The antibody covers a patch of a Burkholderiaceae GGDEF domain-containing protein where a helix, carrying both greasy and charged side chains, lies beside an exposed strand. In the starting model, the heavy chain's CDR-H1 and CDR-H2 loops rest mainly on the helix, while CDR-H3 pairs with the strand, backbone to backbone.

Target sequence: MATKLARKRDLACVRIGFEEYLLDADKAMQAIKLFRESVRCRRHFAGSHKCQYVVGEKPELELMLVDAEQVLMPRDLPAIGSDVD

Starting antibody: VH: EVQLVESGGGVVQPGRSLRLSCAASGFTIRHYAIHWVRQAPGKGLEWVAVIDNIEGKKYYADSVKGRFTISRDNSKSTLYLQMNNLRAEDTAVYYCARLYGLVLENVRIRYDGRDYWGQGTLVTVSS VL: QSVLTQPPSVSAAPGQKVTISCSGSSSNIEKSYISWYQQLPGTAPKLLIYDNNKRPSGIPDRFSGSKSGTSATLGITGLQTGDEADYYCGTWLVSSNQMVFGGGTKLTVL

The two are predicted to dock like this:
């Protein structure tokens, strides 16, 4: 999985709110296109109305183009002993 | 290795049209917002237009709206500026530029923290 | 008139420090990302500072940027004769979907 992503020449990192996702650059741009039309929300449970969605602000969105050589797999990190946090 | 090369400038009479081209190499043009920026002789920089890399939306300076059209052909890696109804005040060196990023309301796009500019092409509008 | 206001010229001796201001409003300075460009005579502009205070790779640290309120500042220390150029601030205006540049500042190194 990760090796196939690292072989793609055009990758991007997309941040949606506080979470970051690595994917194909063309797909990353489509994701930004879709999420710019969205708003944040949170669920609210109010009595006889089981679930309502309270509208928030537009999400903060970031896109950064990434070289495949910038992608690092967790097992490729230097070992610092046998105990890992 | 990123290069931008403008062409199509020249001397034209007021009211006529020109089309500028910007040949891009060393990068995938559809992934970047690309700008036209002009500079009249002895004057400062004036932004002209951009086509964005998200939806291909086009934005223009007020001074050129309705007369200029930015476009691109991704298969040819080429950006264009169609300039109609030219005026004396359109006389300038025209640069195409890939800037460090773009901000669209709630979207921040960053490339590599660098800009790239072509050498410019001179457009002279005079009788 | 330019939305971003810069002094038309500044000068200082080699080795000295100079600052160049870029004044605007809440929408075009305070709430925006400011960039600075150097244009040497006869050449295309070159990015010196982006995102208010960040330097591109290859730009020496004697160039610095800062922003406070509705004013942004480019600082240049250890002036060299090769720094003689025109300097522009710029930003993207979300309200109008346009980029704007300041009027430019000619730096003379005497």

Every structure here is modeled, and every statement about binding is a prediction drawn from those models, with nothing measured. Numbering runs sequentially along each chain, without an antibody numbering scheme. Antibody residues carry their chain's name, and the others belong to the target. Each design is compared with the parent sequence, the best so far.

## Heavy 32 and 53

What happens with glutamate in place of heavy Tyr32, which lies against Leu65, and serine in place of heavy Asn53, which grazes Met29?

The design is predicted to bind more weakly. The serine settles against Met29, but the glutamate hardly reaches Leu65. A charged group is probably a poor substitute for a ring beside leucine.

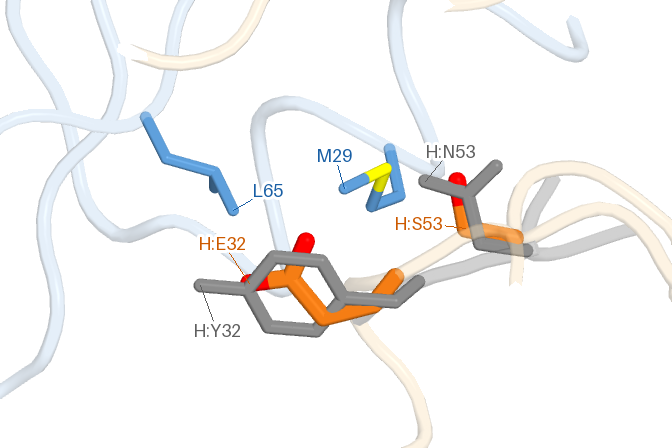
Heavy Tyr32 to glutamate and Asn53 to serine near Met29 and Leu65, with old side chains gray, new ones orange and the target blue. Each close-up shows one of several predicted models, with close polar atoms joined by dashes; the discussion ignores those that don't recur across predictions.

## Heavy 54 and 105

Heavy Ile54 sits on Met29, Ile32 and Lys33, and heavy Glu105 forms a salt bridge with Lys58. What follows from arginine in place of the first and leucine in place of the second?

Predicted binding is far weaker, and the model cannot place the antibody with confidence. Arginine might be repelled by Lys33 and Arg36, and leucine cannot form a salt bridge, but both explanations are guesses.

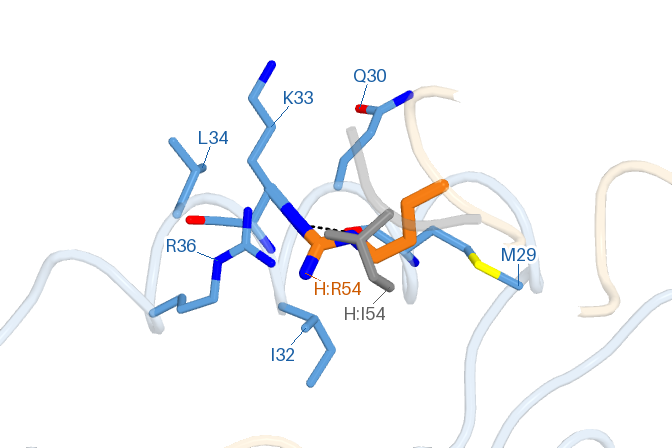
Heavy Ile54 to arginine, with Met29, Ile32, Lys33 and Arg36.

## Heavy 53 and 110

How does the interface take tryptophan in place of heavy Asn53, near Met29, and isoleucine in place of heavy Arg110, whose backbone bonds to Leu63?

This design ranks lower. The isoleucine keeps the backbone bond and touches Met64. The tryptophan covers Met29 and Ile32, but heavy Ile54 loses both, so the ring may simply displace a useful neighbor.

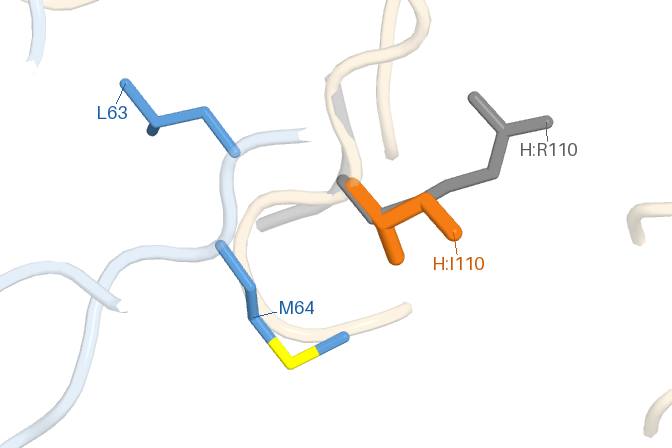
Heavy Arg110 to isoleucine, beside Leu63 and Met64.

## Heavy 107 and 111

Heavy Val107 nestles among Ile32, Arg36 and Leu61, and heavy Tyr111 leans on Leu65. What about leucine in place of the valine and threonine in place of the tyrosine?

Predicted affinity increases, and this becomes the parent sequence. The leucine keeps valine's partners and adds Glu62, plausibly filling the space between helix and strand better. The threonine only brushes Met64 and Leu65, suggesting the ring is dispensable. Heavy Asp112 now lies near the like-charged Asp67.

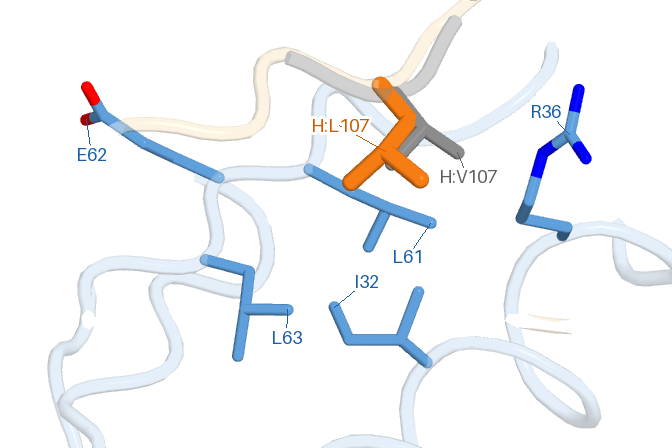
Heavy Val107 to leucine, among Ile32, Arg36, Leu61, Glu62 and Leu63.

## Heavy 111 and 112

What comes of alanine in place of the lightly touching heavy Thr111, with glutamine in place of heavy Asp112, next to Asp67?

The design is predicted to bind more tightly, and both mutations are carried forward. The alanine just skims Leu65, while the glutamine lies along Leu65, Val66 and Asp67. Trading charge repulsion for packing is a likely benefit, though the alanine may also contribute.

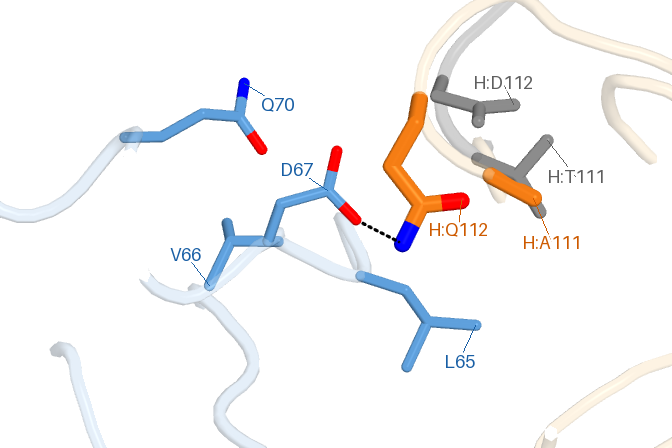
Heavy Asp112 to glutamine and Thr111 to alanine, near Leu65, Val66, Asp67 and Gln70.

## Heavy 53 and 111

Heavy Asn53 now grazes Met29, Leu63 and Leu65, and heavy Ala111 skims Leu65. How do proline in place of the asparagine and threonine in place of the alanine fare?

They come out behind in the prediction. The proline retains only a faint touch on Met29, and the threonine adds only a faint one on Met64. Proline may constrain CDR-H2 awkwardly, but the contacts give no clear cause.

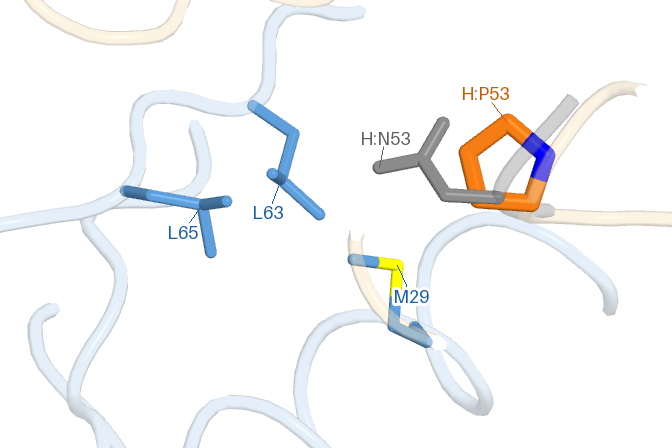
Heavy Asn53 to proline, with Met29, Leu63 and Leu65.

## Heavy 105 and 115

In this parent sequence, the backbone of heavy Glu105 hydrogen-bonds to Arg36, and heavy Asp115 has no lasting target contact. What changes with proline in place of the former and glutamate in place of the latter?

Predicted affinity decreases. The glutamate also stays clear of the target, while the proline loses the bond to Arg36, perhaps because its ring reshapes the loop.

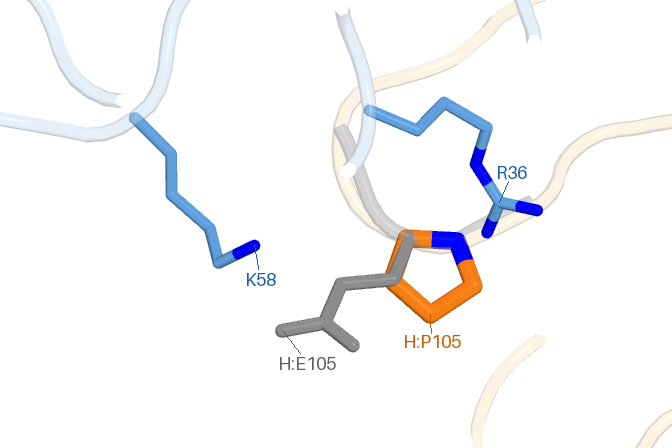
Heavy Glu105 to proline, near Arg36 and Lys58.

## Heavy 55 and 109

Heavy Glu55 touches Lys33 but lies near the like-charged Glu37, and heavy Ile109 rests on Leu63. What is the effect of aspartate in place of the glutamate and tyrosine in place of the isoleucine?

The design ranks far lower. Both new residues keep their packing partners, but heavy Leu104 and heavy Glu105 lose their contacts with Arg36. The bulkier tyrosine may shift CDR-H3, though the aspartate could equally be responsible.

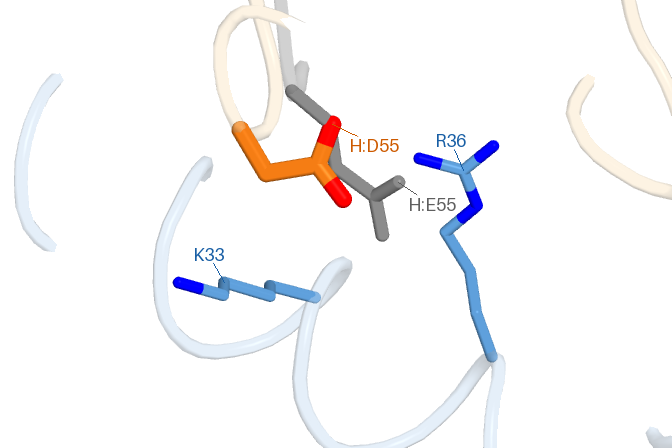
Heavy Glu55 to aspartate, with Lys33 and Arg36.

## Heavy 53 and 55

What if aspartate in place of heavy Glu55, on Lys33, is paired with proline in place of heavy Asn53, at the edge of Met29, Leu63 and Leu65?

Predicted binding is much weaker. The proline scarcely meets Met29. The aspartate and heavy Asp52 form salt bridges with Arg36, which again loses heavy Leu104 and heavy Glu105. CDR-H2 may be drawing that arginine away from CDR-H3.

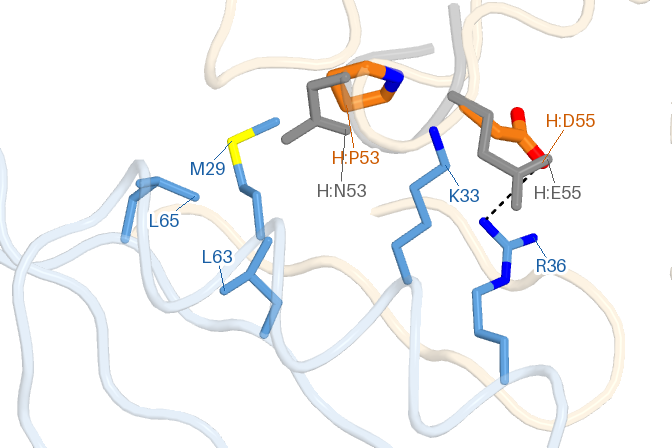
Heavy Glu55 to aspartate and Asn53 to proline, around Met29, Lys33, Arg36, Leu63 and Leu65.

## Heavy 108 and 110

Heavy Arg108 bonds to the backbone of Leu61 and Leu63 and forms a salt bridge with Glu62, close to the like-charged Arg15. Heavy Arg110 bonds to the backbone of Leu63 and Leu65. How does lysine in place of each compare?

It comes out far behind in the prediction. The backbone bonds survive and heavy Lys110 touches Met64, but heavy Lys108 lets go of Glu62. Arginine's longer reach and broad charged tip may matter here.

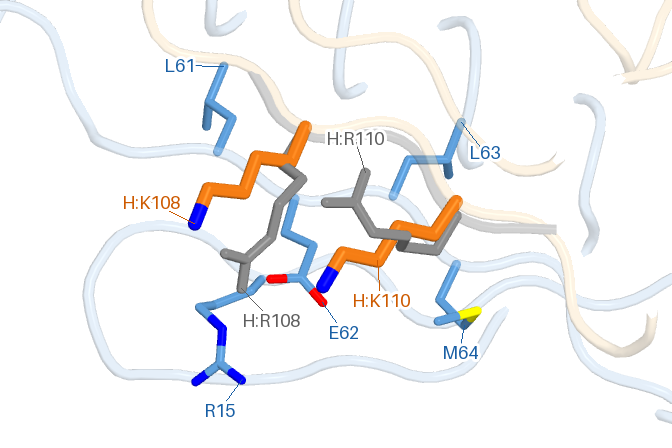
Heavy Arg108 and Arg110 to lysine, with Arg15 and Leu61 through Met64.

## Heavy 106 and 107

Heavy Asn106 touches Lys58 and hydrogen-bonds to the backbone of Pro59 and Leu61. Heavy Leu107 contacts Ile32, Arg36, Leu61 and Glu62. What does valine in place of both do?

Predicted affinity decreases sharply. Heavy Val106 makes neither hydrogen bond, and heavy Val107 falls short of Glu62. This end of the strand pairing probably loosens.

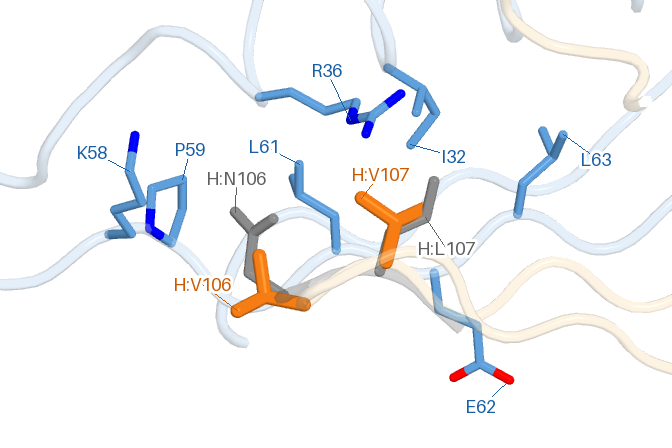
Heavy Asn106 and Leu107 to valine, with Ile32, Arg36, Lys58, Pro59, Leu61 and Glu62.

## Heavy 54 and 106

What about valine in place of heavy Ile54, on Ile32 and Lys33, and glutamine in place of heavy Asn106, which holds Lys58, Pro59 and Leu61?

The pair ranks lower. The valine keeps both partners, and the glutamine keeps Lys58 and Leu61 but misses Pro59. One extra carbon seems to put the amide out of position.

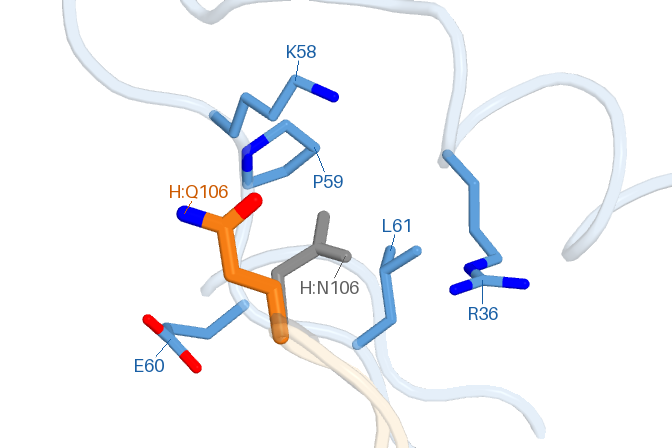
Heavy Asn106 to glutamine, beside Arg36 and Lys58 through Leu61.

## Heavy 30 and 106

Heavy Arg30 forms a salt bridge with Asp26. How does methionine in place of it fare, together with alanine in place of heavy Asn106, the partner of Lys58, Pro59 and Leu61?

The design is predicted to bind far more weakly. The methionine only brushes Asp26 and Met29, and the alanine keeps just the backbone bond to Leu61. Losing polar anchors at two separate sites is the likely cost.

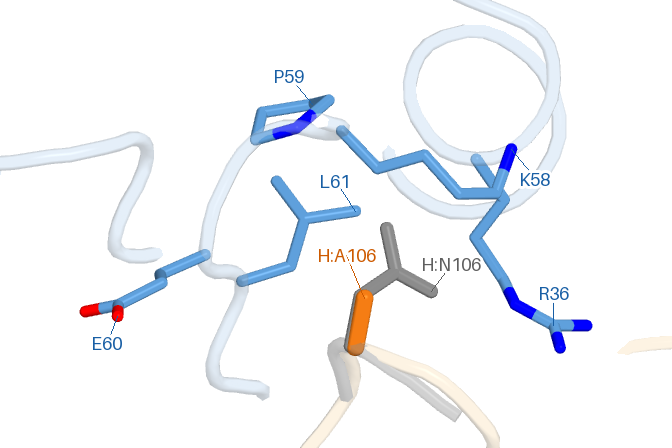
Heavy Asn106 to alanine, near Arg36 and Lys58 through Leu61.

## Heavy 32 and 112

Heavy Tyr32 and heavy Gln112 both touch Leu65, and the glutamine extends along Val66 and Asp67. What follows from tryptophan in place of the tyrosine and threonine in place of the glutamine?

Predicted binding is much weaker. The tryptophan still meets Leu65, but the threonine, perhaps too short, makes only glancing contacts. Heavy Arg114 also loses a salt bridge with Asp67.

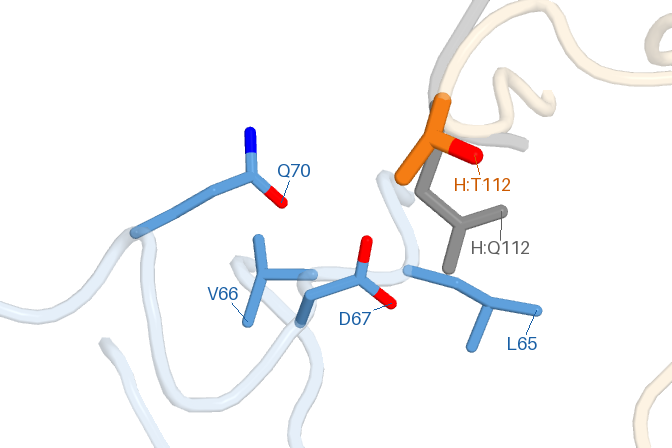
Heavy Gln112 to threonine, with Leu65, Val66, Asp67 and Gln70.

## Heavy 31 and 107

Heavy His31 hydrogen-bonds to Asp10 and Asp26 and fits against them, Ala25 and Met29. What happens with glutamine in place of it and valine in place of heavy Leu107, between helix and strand?

The design ranks far lower. The glutamine preserves both hydrogen bonds but no longer packs against Ala25 or Asp26, and the valine loses Arg36 and Glu62. Hydrogen bonds apparently cannot make up for a looser fit.

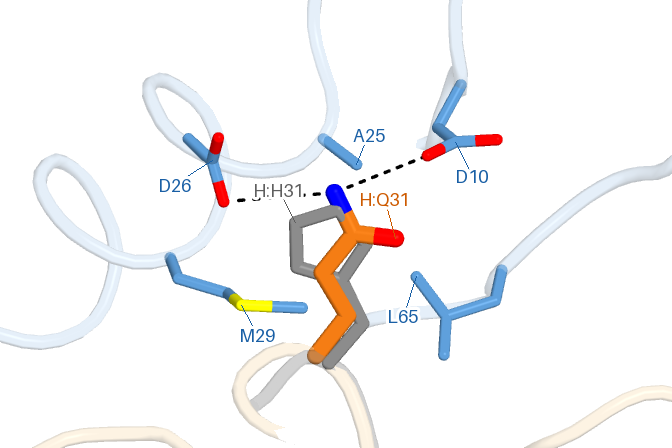
Heavy His31 to glutamine, among Asp10, Ala25, Asp26, Met29 and Leu65.

## Heavy 32 and 54

How does the target take phenylalanine in place of both heavy Tyr32, on Leu65, and heavy Ile54, on Ile32 and Lys33?

Predicted affinity decreases steeply. Both rings keep the old contacts, and heavy Phe54 also reaches Arg36. Heavy Leu104 and heavy Glu105 lose that arginine, which suggests crowding.

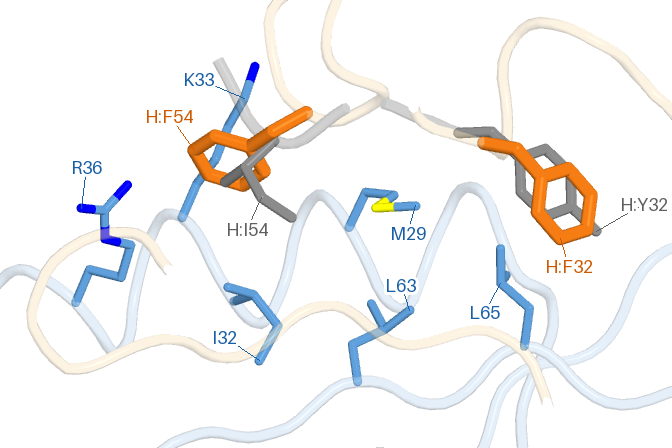
Heavy Tyr32 and Ile54 to phenylalanine, with Met29, Ile32, Lys33, Arg36, Leu63 and Leu65.

## Heavy 53 and 110 again

What comes of serine in place of both heavy Asn53, near Met29, and heavy Arg110, paired with Leu63 and Leu65?

The design comes out behind in the prediction. Heavy Ser53 lies against Met29 and heavy Ser110 keeps the backbone bonds, so the direct contacts explain little. Heavy Arg108 does lose its salt bridge with Glu62, a possible indirect cost.

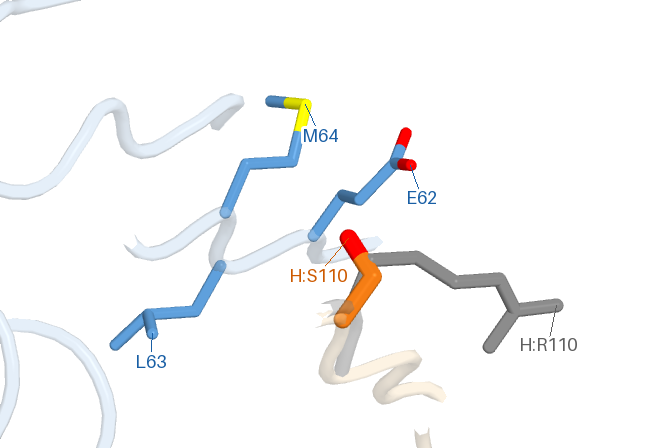
Heavy Arg110 to serine, beside Glu62, Leu63 and Met64.

## Heavy 54 and 107

What about phenylalanine in place of heavy Ile54, on Ile32 and Lys33, with isoleucine in place of heavy Leu107, which spans Ile32, Arg36, Leu61 and Glu62?

Predicted binding is far weaker. The ring adds no partner, the isoleucine misses Glu62, and heavy Leu104 and heavy Glu105 again lose Arg36. Like valine, isoleucine branches near the backbone, which may limit its reach.

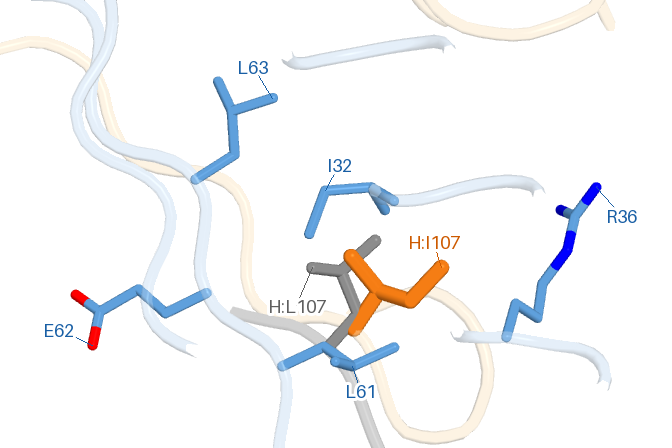
Heavy Leu107 to isoleucine, among Ile32, Arg36, Leu61, Glu62 and Leu63.

## What the target asks for

The best design is the fifth, with leucine in place of heavy Val107, alanine in place of heavy Tyr111 and glutamine in place of heavy Asp112. It is predicted to bind far more tightly than the start, with a confidently modeled interface.

Final antibody: VH: EVQLVESGGGVVQPGRSLRLSCAASGFTIRHYAIHWVRQAPGKGLEWVAVIDNIEGKKYYADSVKGRFTISRDNSKSTLYLQMNNLRAEDTAVYYCARLYGLVLENLRIRAQGRDYWGQGTLVTVSS VL: QSVLTQPPSVSAAPGQKVTISCSGSSSNIEKSYISWYQQLPGTAPKLLIYDNNKRPSGIPDRFSGSKSGTSATLGITGLQTGDEADYYCGTWLVSSNQMVFGGGTKLTVL

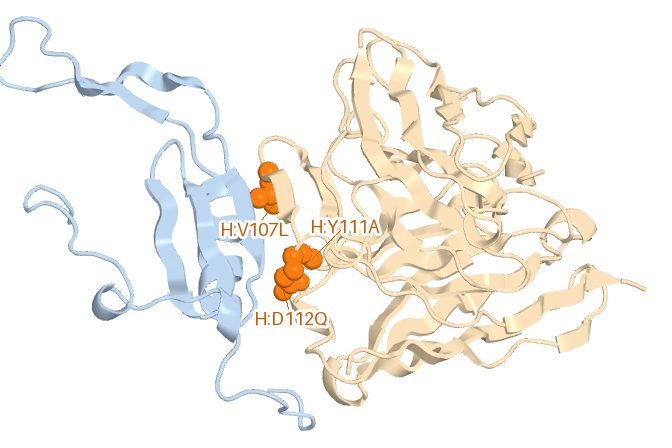
The final complex, with the target pale blue, the antibody pale orange and the side chains that differ from the start as orange spheres.

Because mutations come in pairs, single-position preferences remain inferences. The predictions favor a CDR-H3 paired with the target's backbone from Leu61 to Leu65. Along it, they favor asparagine at heavy 106 for Pro59, leucine at heavy 107 between helix and strand, and arginines at heavy 108 and 110, near Glu62. A small residue suffices at heavy 111, and a long, neutral, polar one suits heavy 112 beside Asp67.

Elsewhere, they favor heavy Arg30 and heavy His31 against the acidic Asp26 and Asp10, heavy Tyr32 on Leu65, and heavy Ile54 on Ile32 and Lys33. They weigh against negative charge beside Asp67, bulky rings at heavy 53 and 54, proline in the contact loops, and changes that pull Arg36 away from CDR-H3, even when new salt bridges appear.